Engineer: The target is a fatty acyl-CoA reductase, possibly just one domain: MDLGRVQHFLQGTTILIIGATGFLAKVFLEKVLRVQPDIKKLYLLLRASNSDIASQRLQNEVIQTDLFRVLRDKWGKDFDSFISQKVVVVAGDISLENFGLENVNLQNEMLEEIDIIVNFAACTKFHER

The starting binder is a nanobody: QVQLQESGGGLVQAGGSLRLSCAASERLSSFAFVGWFRQGPGKEREFAAAISISGGRTYYADSVKGRFTISRDNDKNTVYLQMNSLKPDDTAVYYCAATDAESTIIAVRLPIADYWGQGTQVTVSS

Co-folded model of the target and the binder:
């Protein structure tokens, strides 16, 4: 599959990212948002006790890091709006049947939309060994 | 080598039913997802249904929701697609596809998988 076909497959797709605060997950997220801004939505599943804590983790551990500096500079004043439009952070755990989600409406939307799951939690475990 | 063997295809009249089987050469727990894709005449391969092996969660294309049911039998290493109320538009080669449990990238609704079967023809006559 050539590069143009990969970009085509990602246009308008919804991706679920697991292990979203790991290094590889941050690089993947930044790359996708920079290269394919026409992605439909990115759900970030973070282990957190509630959605407020998950949102704080997104800001502190992902969006405000130096890795996202180029993307922040590219979007300028529109950066926060762009992130809000494309990224939905959810508090949950991959080991649970419905990922431990508290919001039934969010759960239904996510499960009906997902095209691709990217599991960096498993990759992070193998990498650390 | 992982092998996926489809069976159960054939000719059926509209409104009829068929059950497809996908027998895997390994335990189903080796996979994250097993699913069915189909390719109709002159069309690209498209998603029909998938099942998450660990959780049993099922996923369906809108075009088959309510008519198709995916299920699994872990003891037989087999995934099934029960197809009811078949329409001529369901005519296609049906492919079984599976993704390794340890894959970083798992395509649920896209025709990307680690393993593919050879396909079984389903023909629905009017």
């Amino acid at each position: 599959m050539d590069l143009g076909r990969v970009q085509h497959f990602l246009q308008g797709t919804t991706i679920l990212i697991i292990g979203a605060t790991g290094f590889l997950a941050k690089v993947f997220l930044e790359k996708v948002l920079r290269v394919q801004p026409d992605i439909k939505k990115l759900y970030l599943l973070l282990r957190a006790s509630n959605s407020d804590i998950a949102s704080q983790r997104l800001q502190n551990e992902v969006i405000q890091t130096d890795l996202f500096r180029v993307l922040r500079d590219k979007w300028g004043k529109d950066f926060d709006s762009f992130i809000s439009q494309k990224v939905v952070v959810v508090a949950g755990d991959i080991s649970l049947e419905n990922f431990g989600l508290e919001n039934v409406n969010l759960q239904n939307e996510m499960l009906e939309e997902i095209d691709i799951i990217v599991n960096f939690a498993a990759c992070t475990k193998f990498h650390e060994r | 080598q992982v092998q996926l063997q489809e069976s159960g295809g054939g000719l059926v009249q509209a409104g009829g039913s068929l059950r497809l089987s996908c027998a895997a050469s390994e335990r189903l727990s080796s996979f994250a997802f097993v699913g069915w894709f189909r390719q109709g005449p002159g069309k690209e391969r498209e998603f029909a249904a998938a099942i998450s092996i660990s959780g049993g969660r099922t996923y369906y294309a809108d075009s088959v929701k309510g008519r198709f049911t995916i299920s699994r039998d872990n003891d037989k290493n087999t995934v099934y697609l029960q197809m009811n109320s078949l329409k001529p538009d369901d005519t296609a080669v049906y492919y079984c596809a599976a993704t390794d449990a340890e894959s970083t990238i798992i395509a649920v609704r896209l025709p990307i998988a680690d393993y593919w079967g050879q396909g079984t023809q389903v023909t629905v006559s009017s």

Where do they meet?

Analyst: Structures and outcomes here are computed, not measured, with binding judged by a model's score. Numbering runs sequentially along each chain. The binder's CDR3 lies along a target strand: Thr104, Ile106 and Val108 form backbone hydrogen bonds with target Asn119, Ile117 and Asp115, respectively, while Arg109 bonds to target Ile114 and Asp115.

Engineer: What comes of the first step, R57T in CDR2 with V108Y in CDR3?

Analyst: Predicted affinity falls. Thr57 loses arginine's packing on target Leu111, and Tyr108 keeps its backbone bond but leaves target Ile117. The binder shifts, also breaking Lys65's salt bridge to target Glu112. Tyrosine may be too bulky, though either change could be responsible.

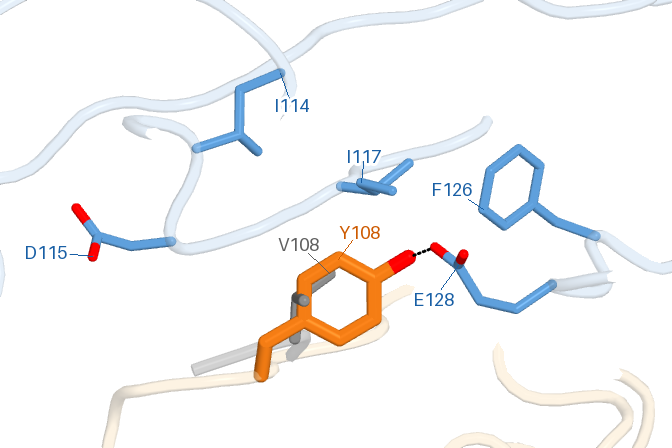
V108Y, with the old side chain gray, the new one orange, and target residues including Asp115 and Ile117 blue. In every panel, a dashed line is a polar contact in that particular model; the discussion ignores those that don't recur across predictions.

Engineer: And T104Y with R109N, both in CDR3?

Analyst: The score is about level, so the start remains the incumbent. Tyr104 trades target Phe120 for Met1 and Cys123. Asn109 hydrogen-bonds to target Asp115 but loses arginine's bonds to the backbone. Gains and losses may cancel.

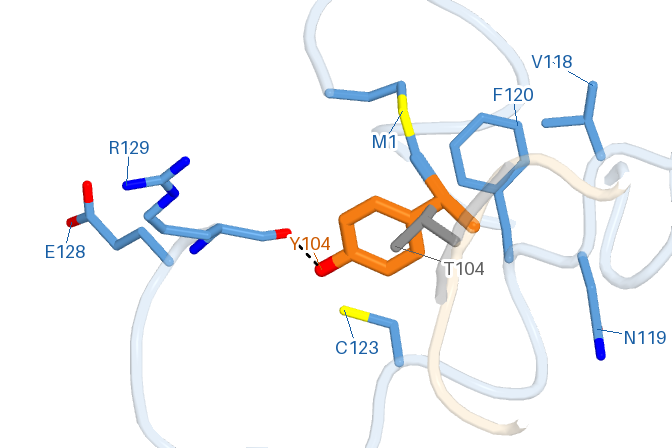
T104Y beside target Met1, Phe120 and Cys123.

Engineer: What about R109W and L110N?

Analyst: That design is far inferior by the score, with no reliable placement. Tryptophan cannot reproduce arginine's array of hydrogen-bond donors, and polar asparagine replaces a leucine resting on target Asp115 and Ile116. Both plausibly hurt.

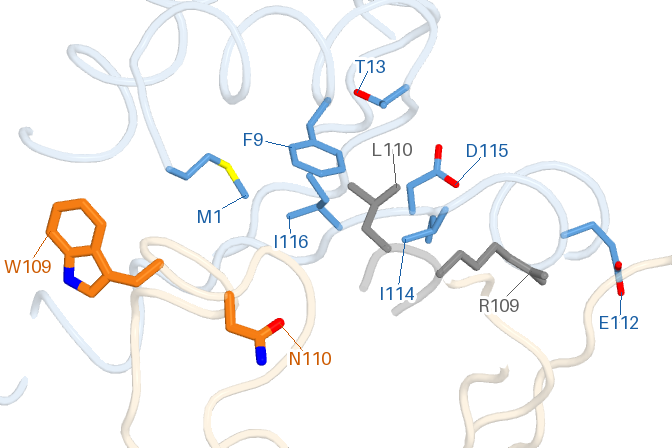
R109W and L110N laid onto the earlier pose, near target Ile114, Asp115 and Ile116.

Engineer: How do I105A and A107L fare?

Analyst: Predicted affinity falls sharply, and the binder's position becomes uncertain. Both original residues only graze the target around Ile116, so their contacts do not explain such a loss.

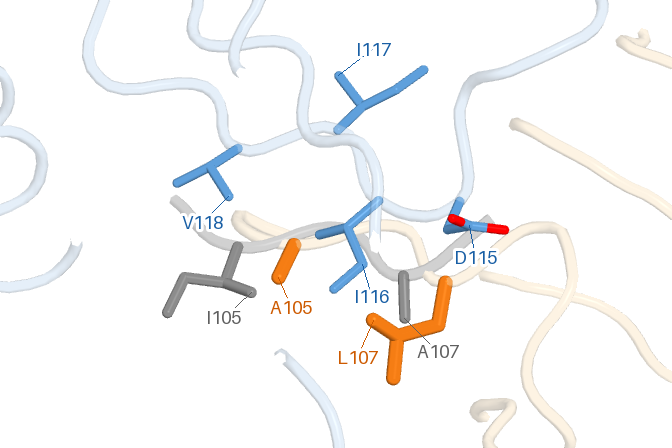
A107L and I105A along target Asp115 to Val118.

Engineer: What happens with I106V and V108I?

Analyst: Predicted affinity rises, making this the incumbent. Both positions keep their backbone bonds, and Ile108 lies against target Ile117 as valine did. Binder Ile105 and Leu110 gain contacts with target Met1 and Thr13, respectively, suggesting a subtly better fit for the loop.

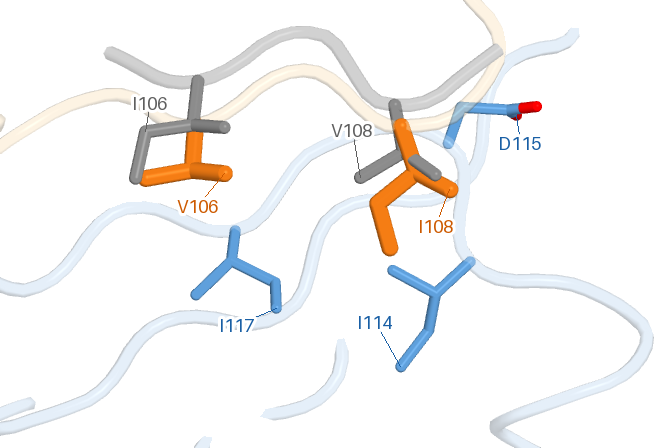
V108I and I106V with target Ile114, Asp115 and Ile117.

Engineer: And V106I, a reversal, together with A107P?

Analyst: The pair is superior by the score and carries forward. Ile106 adds packing on target Ile117, while Pro107 reaches target Met1, where alanine made little contact with anything. Proline may also stiffen the loop in a useful shape.

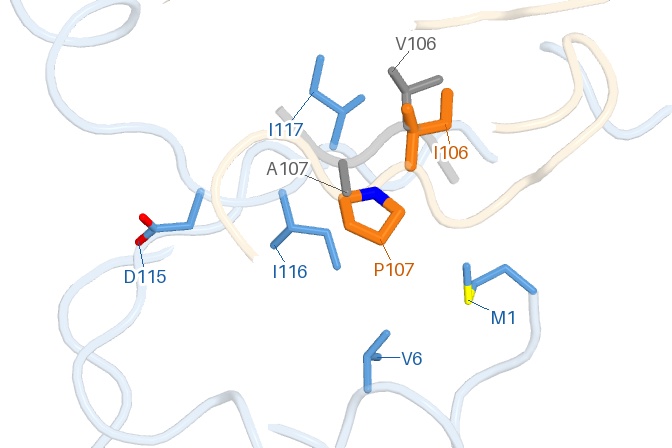
V106I and A107P near target Met1 and Ile117.

Engineer: What do P107D and D114S do?

Analyst: They bring a large fall in predicted affinity, and no dependable complex emerges. The changes remove the proline touching target Met1 and binder Asp114's salt bridge to target Arg5. A charge at 107 probably suits its nonpolar surroundings poorly.

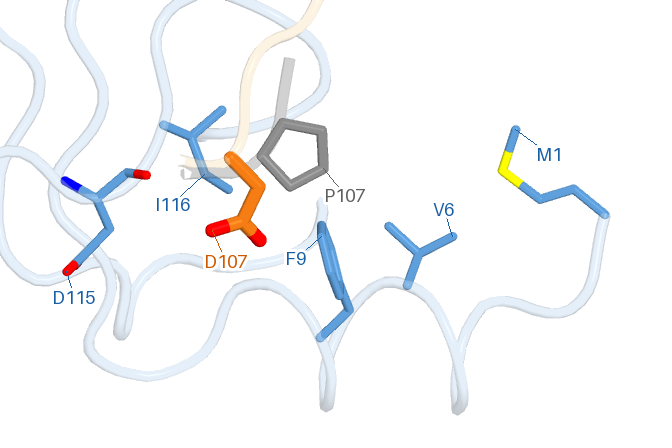
P107D among target Met1, Val6 and Phe9.

Engineer: How about T104V with P111M?

Analyst: By the score, it is far inferior. Val104 keeps threonine's contacts, but Met111 loses proline's hold on target Phe9, the binder moves, and its Ile112 leaves target Val6. That points toward the lost proline without isolating it.

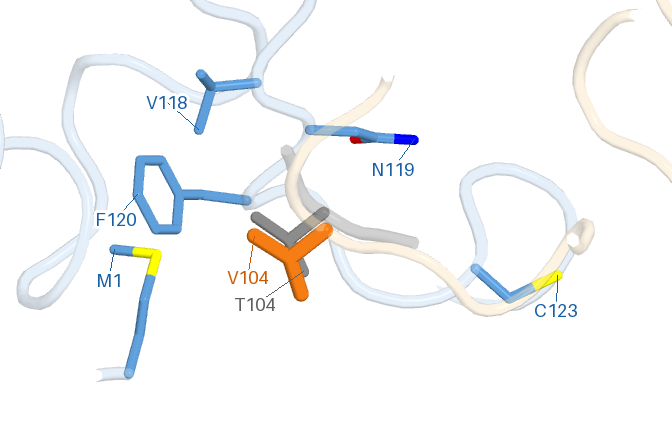
T104V beside target Asn119 and Phe120.

Engineer: And T104S with R109M?

Analyst: Predicted affinity falls steeply, leaving no trustworthy arrangement. Serine lacks the methyl of the threonine that met target Phe120, and methionine's side chain cannot donate arginine's hydrogen bond to target Ile114. Either loss could matter.

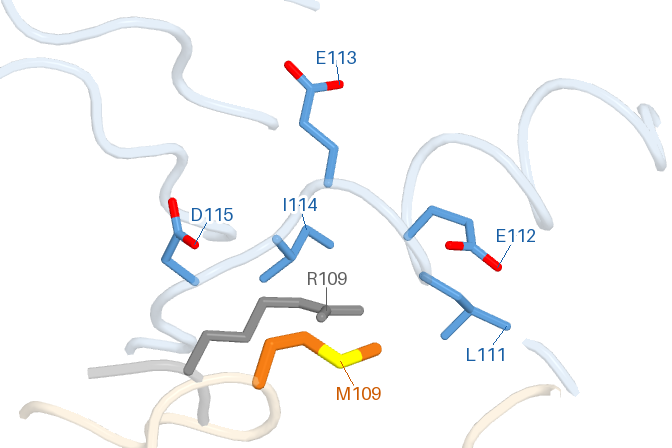
R109M with target Leu111 through Asp115.

Engineer: Where do I108V and A113G lead?

Analyst: To a design inferior by the score. Val108 retains isoleucine's contacts, whereas Gly113 loses alanine's backbone bond to target Arg5 and only brushes Met1. Glycine's flexibility may loosen this end of CDR3.

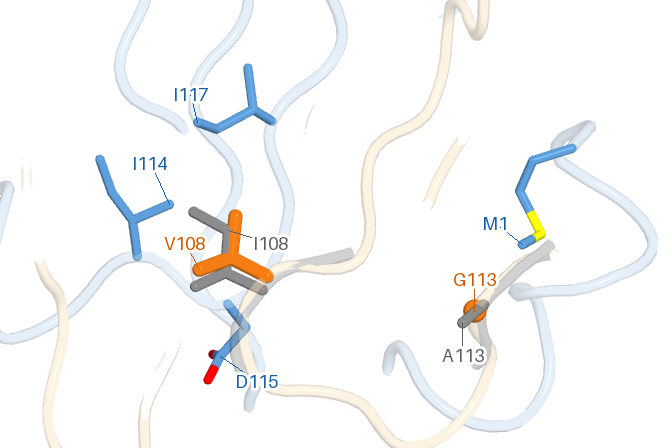
I108V and A113G near target Met1, Asp115 and Ile117.

Engineer: What about F33L in CDR1 with I112V in CDR3?

Analyst: Predicted affinity rises, and both join the incumbent. Leu33 gives up phenylalanine's contact with target Ile117, which therefore seems dispensable. Val112 keeps target Met1, Val6 and Phe9 and adds Arg5, perhaps because a smaller side chain nestles closer to that helix. Neither change is tested alone.

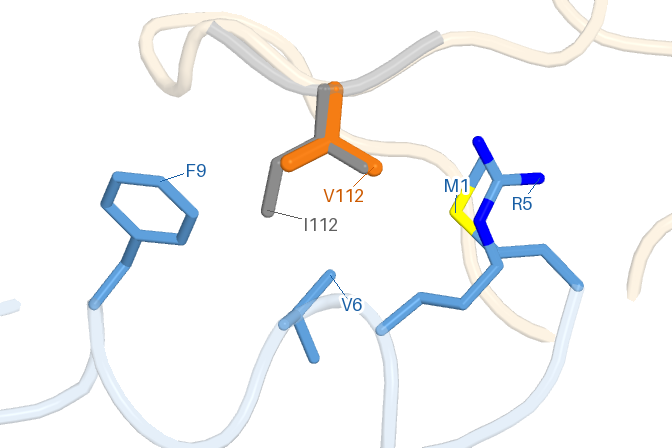
I112V against target Met1, Arg5, Val6 and Phe9.

Engineer: How does R57F with T104V compare?

Analyst: It is inferior by the score. Phe57 retains target Phe99 and Leu111 and adds Asn98 and Gln107, while Val104 adds target Cys123. These extra contacts leave the decline unexplained, though both changes remove polar groups.

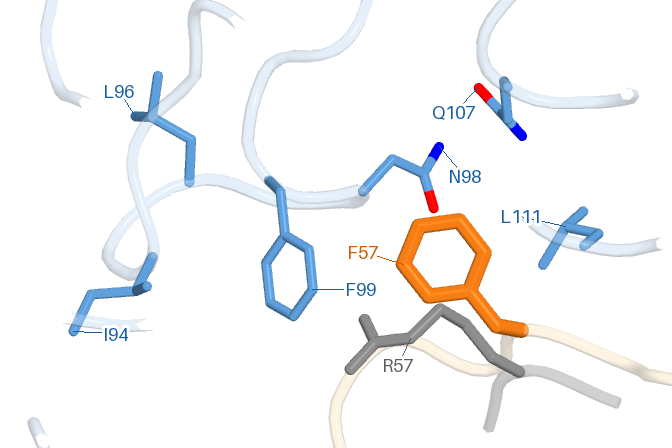
R57F near target Asn98, Phe99, Gln107 and Leu111.

Engineer: And I108L with V112F?

Analyst: Predicted affinity falls. Leu108 moves from target Ile117 to Ile114, Phe112 loses all of valine's steady contacts, and binder Ala113 releases target Arg5. The ring is probably too large there. New CDR2 hydrogen bonds to target Asn98 do not compensate.

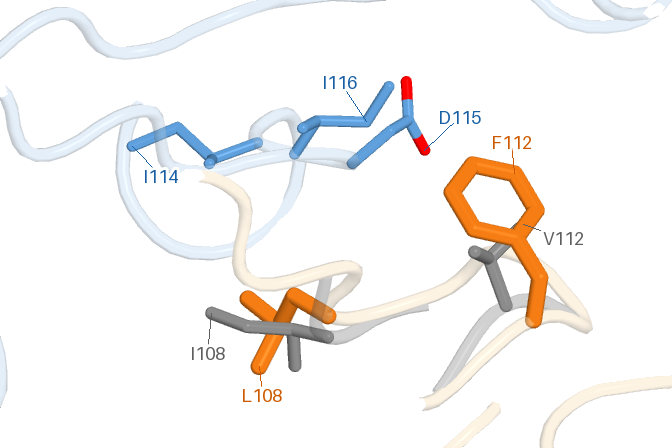
V112F and I108L, with the old binder laid onto the new pose, near target Ile114 to Ile116.

Engineer: What follows from T104Q and I108V?

Analyst: Predicted affinity is essentially unchanged, and the incumbent stays. Gln104 loses packing on target Phe120 but preserves the backbone bond to Asn119. Val108 still meets target Ile117, which hints that glycine was the costlier change when I108V came with A113G.

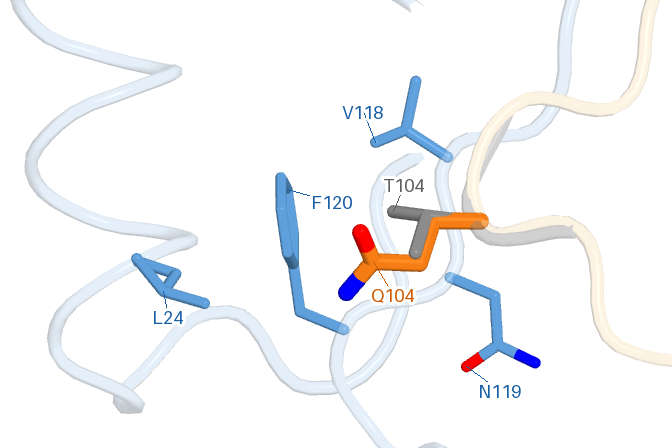
T104Q with target Val118, Asn119 and Phe120.

Engineer: And T104M with that same I108V?

Analyst: It roughly ties by the score and is not kept. Met104 extends beyond target Phe120 to Cys123 and Phe126, while Val108 behaves as in the previous step. Since glutamine does about as well, extra packing here appears to offer little.

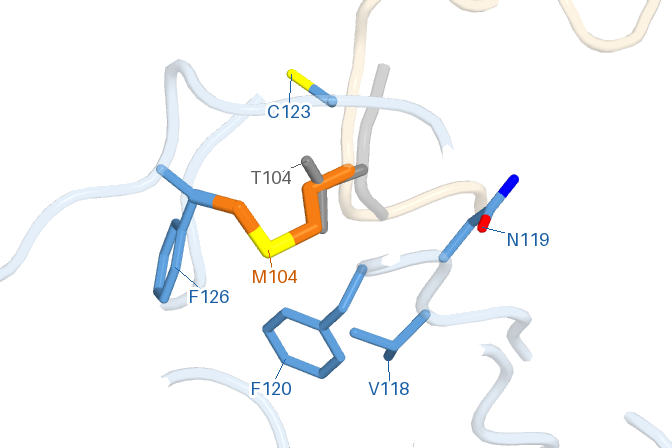
T104M beside target Phe120, Cys123 and Phe126.

Engineer: What about P107S with R109L?

Analyst: The result is far inferior by the score, without a credible binding position. Serine gives up the ring that met target Met1, and leucine cannot make arginine's side-chain bonds to the backbone of target Leu111 and Ile114. Both rigidity and anchoring may suffer.

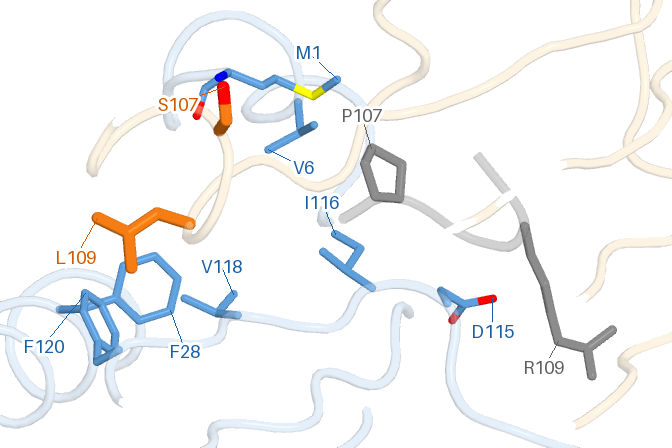
R109L and P107S laid onto the earlier pose, near target Met1, Val6 and Asp115.

Engineer: How do R57Y and S103F fare?

Analyst: Predicted affinity falls. Tyr57 keeps arginine's packing partners and adds hydrogen bonds to the backbone of target Glu97 and Asn98. Phe103, in CDR3, rests on target Met1, which serine scarcely reached. The contacts do not account for the loss.

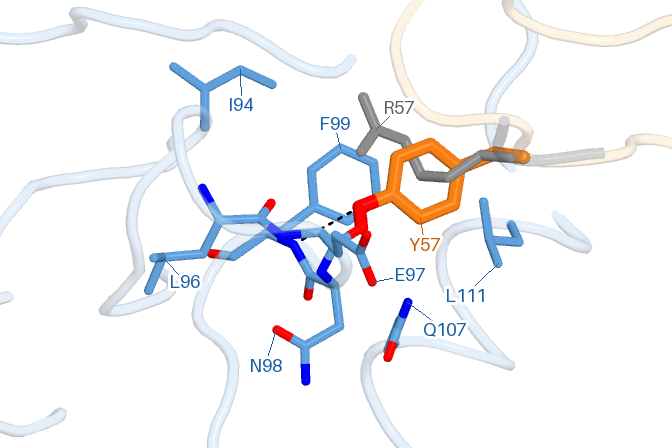
R57Y with target Glu97, Asn98, Phe99 and Leu111.

Engineer: Which design is best overall?

Analyst: The one carrying F33L, A107P, V108I and I112V. It is far superior to the start by the score, with a confidently predicted interface: QVQLQESGGGLVQAGGSLRLSCAASERLSSFALVGWFRQGPGKEREFAAAISISGGRTYYADSVKGRFTISRDNDKNTVYLQMNSLKPDDTAVYYCAATDAESTIIPIRLPVADYWGQGTQVTVSS

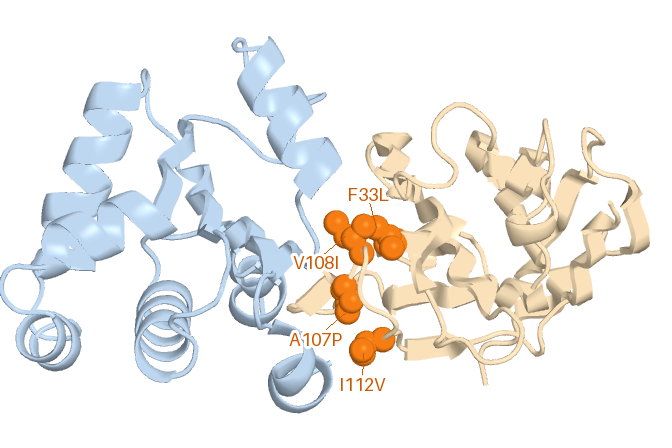
The whole final complex, target pale blue and binder pale orange, with side chains that differ from the start as orange spheres.

Engineer: What does this target want from a binder?

Analyst: The predictions favor a CDR3 that pairs its backbone with target Asp115, Ile117 and Asn119, using beta-branched hydrophobic residues at binder positions 106 and 108 with proline between them. Position 104 keeps its backbone bond with several side chains, though no variant there improves on threonine.

They also favor compact nonpolar residues facing target Met1, Val6 and Phe9, supplied by binder Ile105, Pro107, Leu110, Pro111 and Val112. Polar anchors complete the interface: binder Arg109 bonds to the target backbone, Ala113 and Asp114 hold target Arg5, and Lys65 pairs with target Glu112.

Designs fare worse with nonpolar replacements for Arg109, aromatics at binder positions 57, 108 or 112, glycine at 113, or the loss of Pro107 or Pro111. Because the changes come in pairs, these individual preferences remain inferences, and more contact alone does not ensure higher predicted affinity.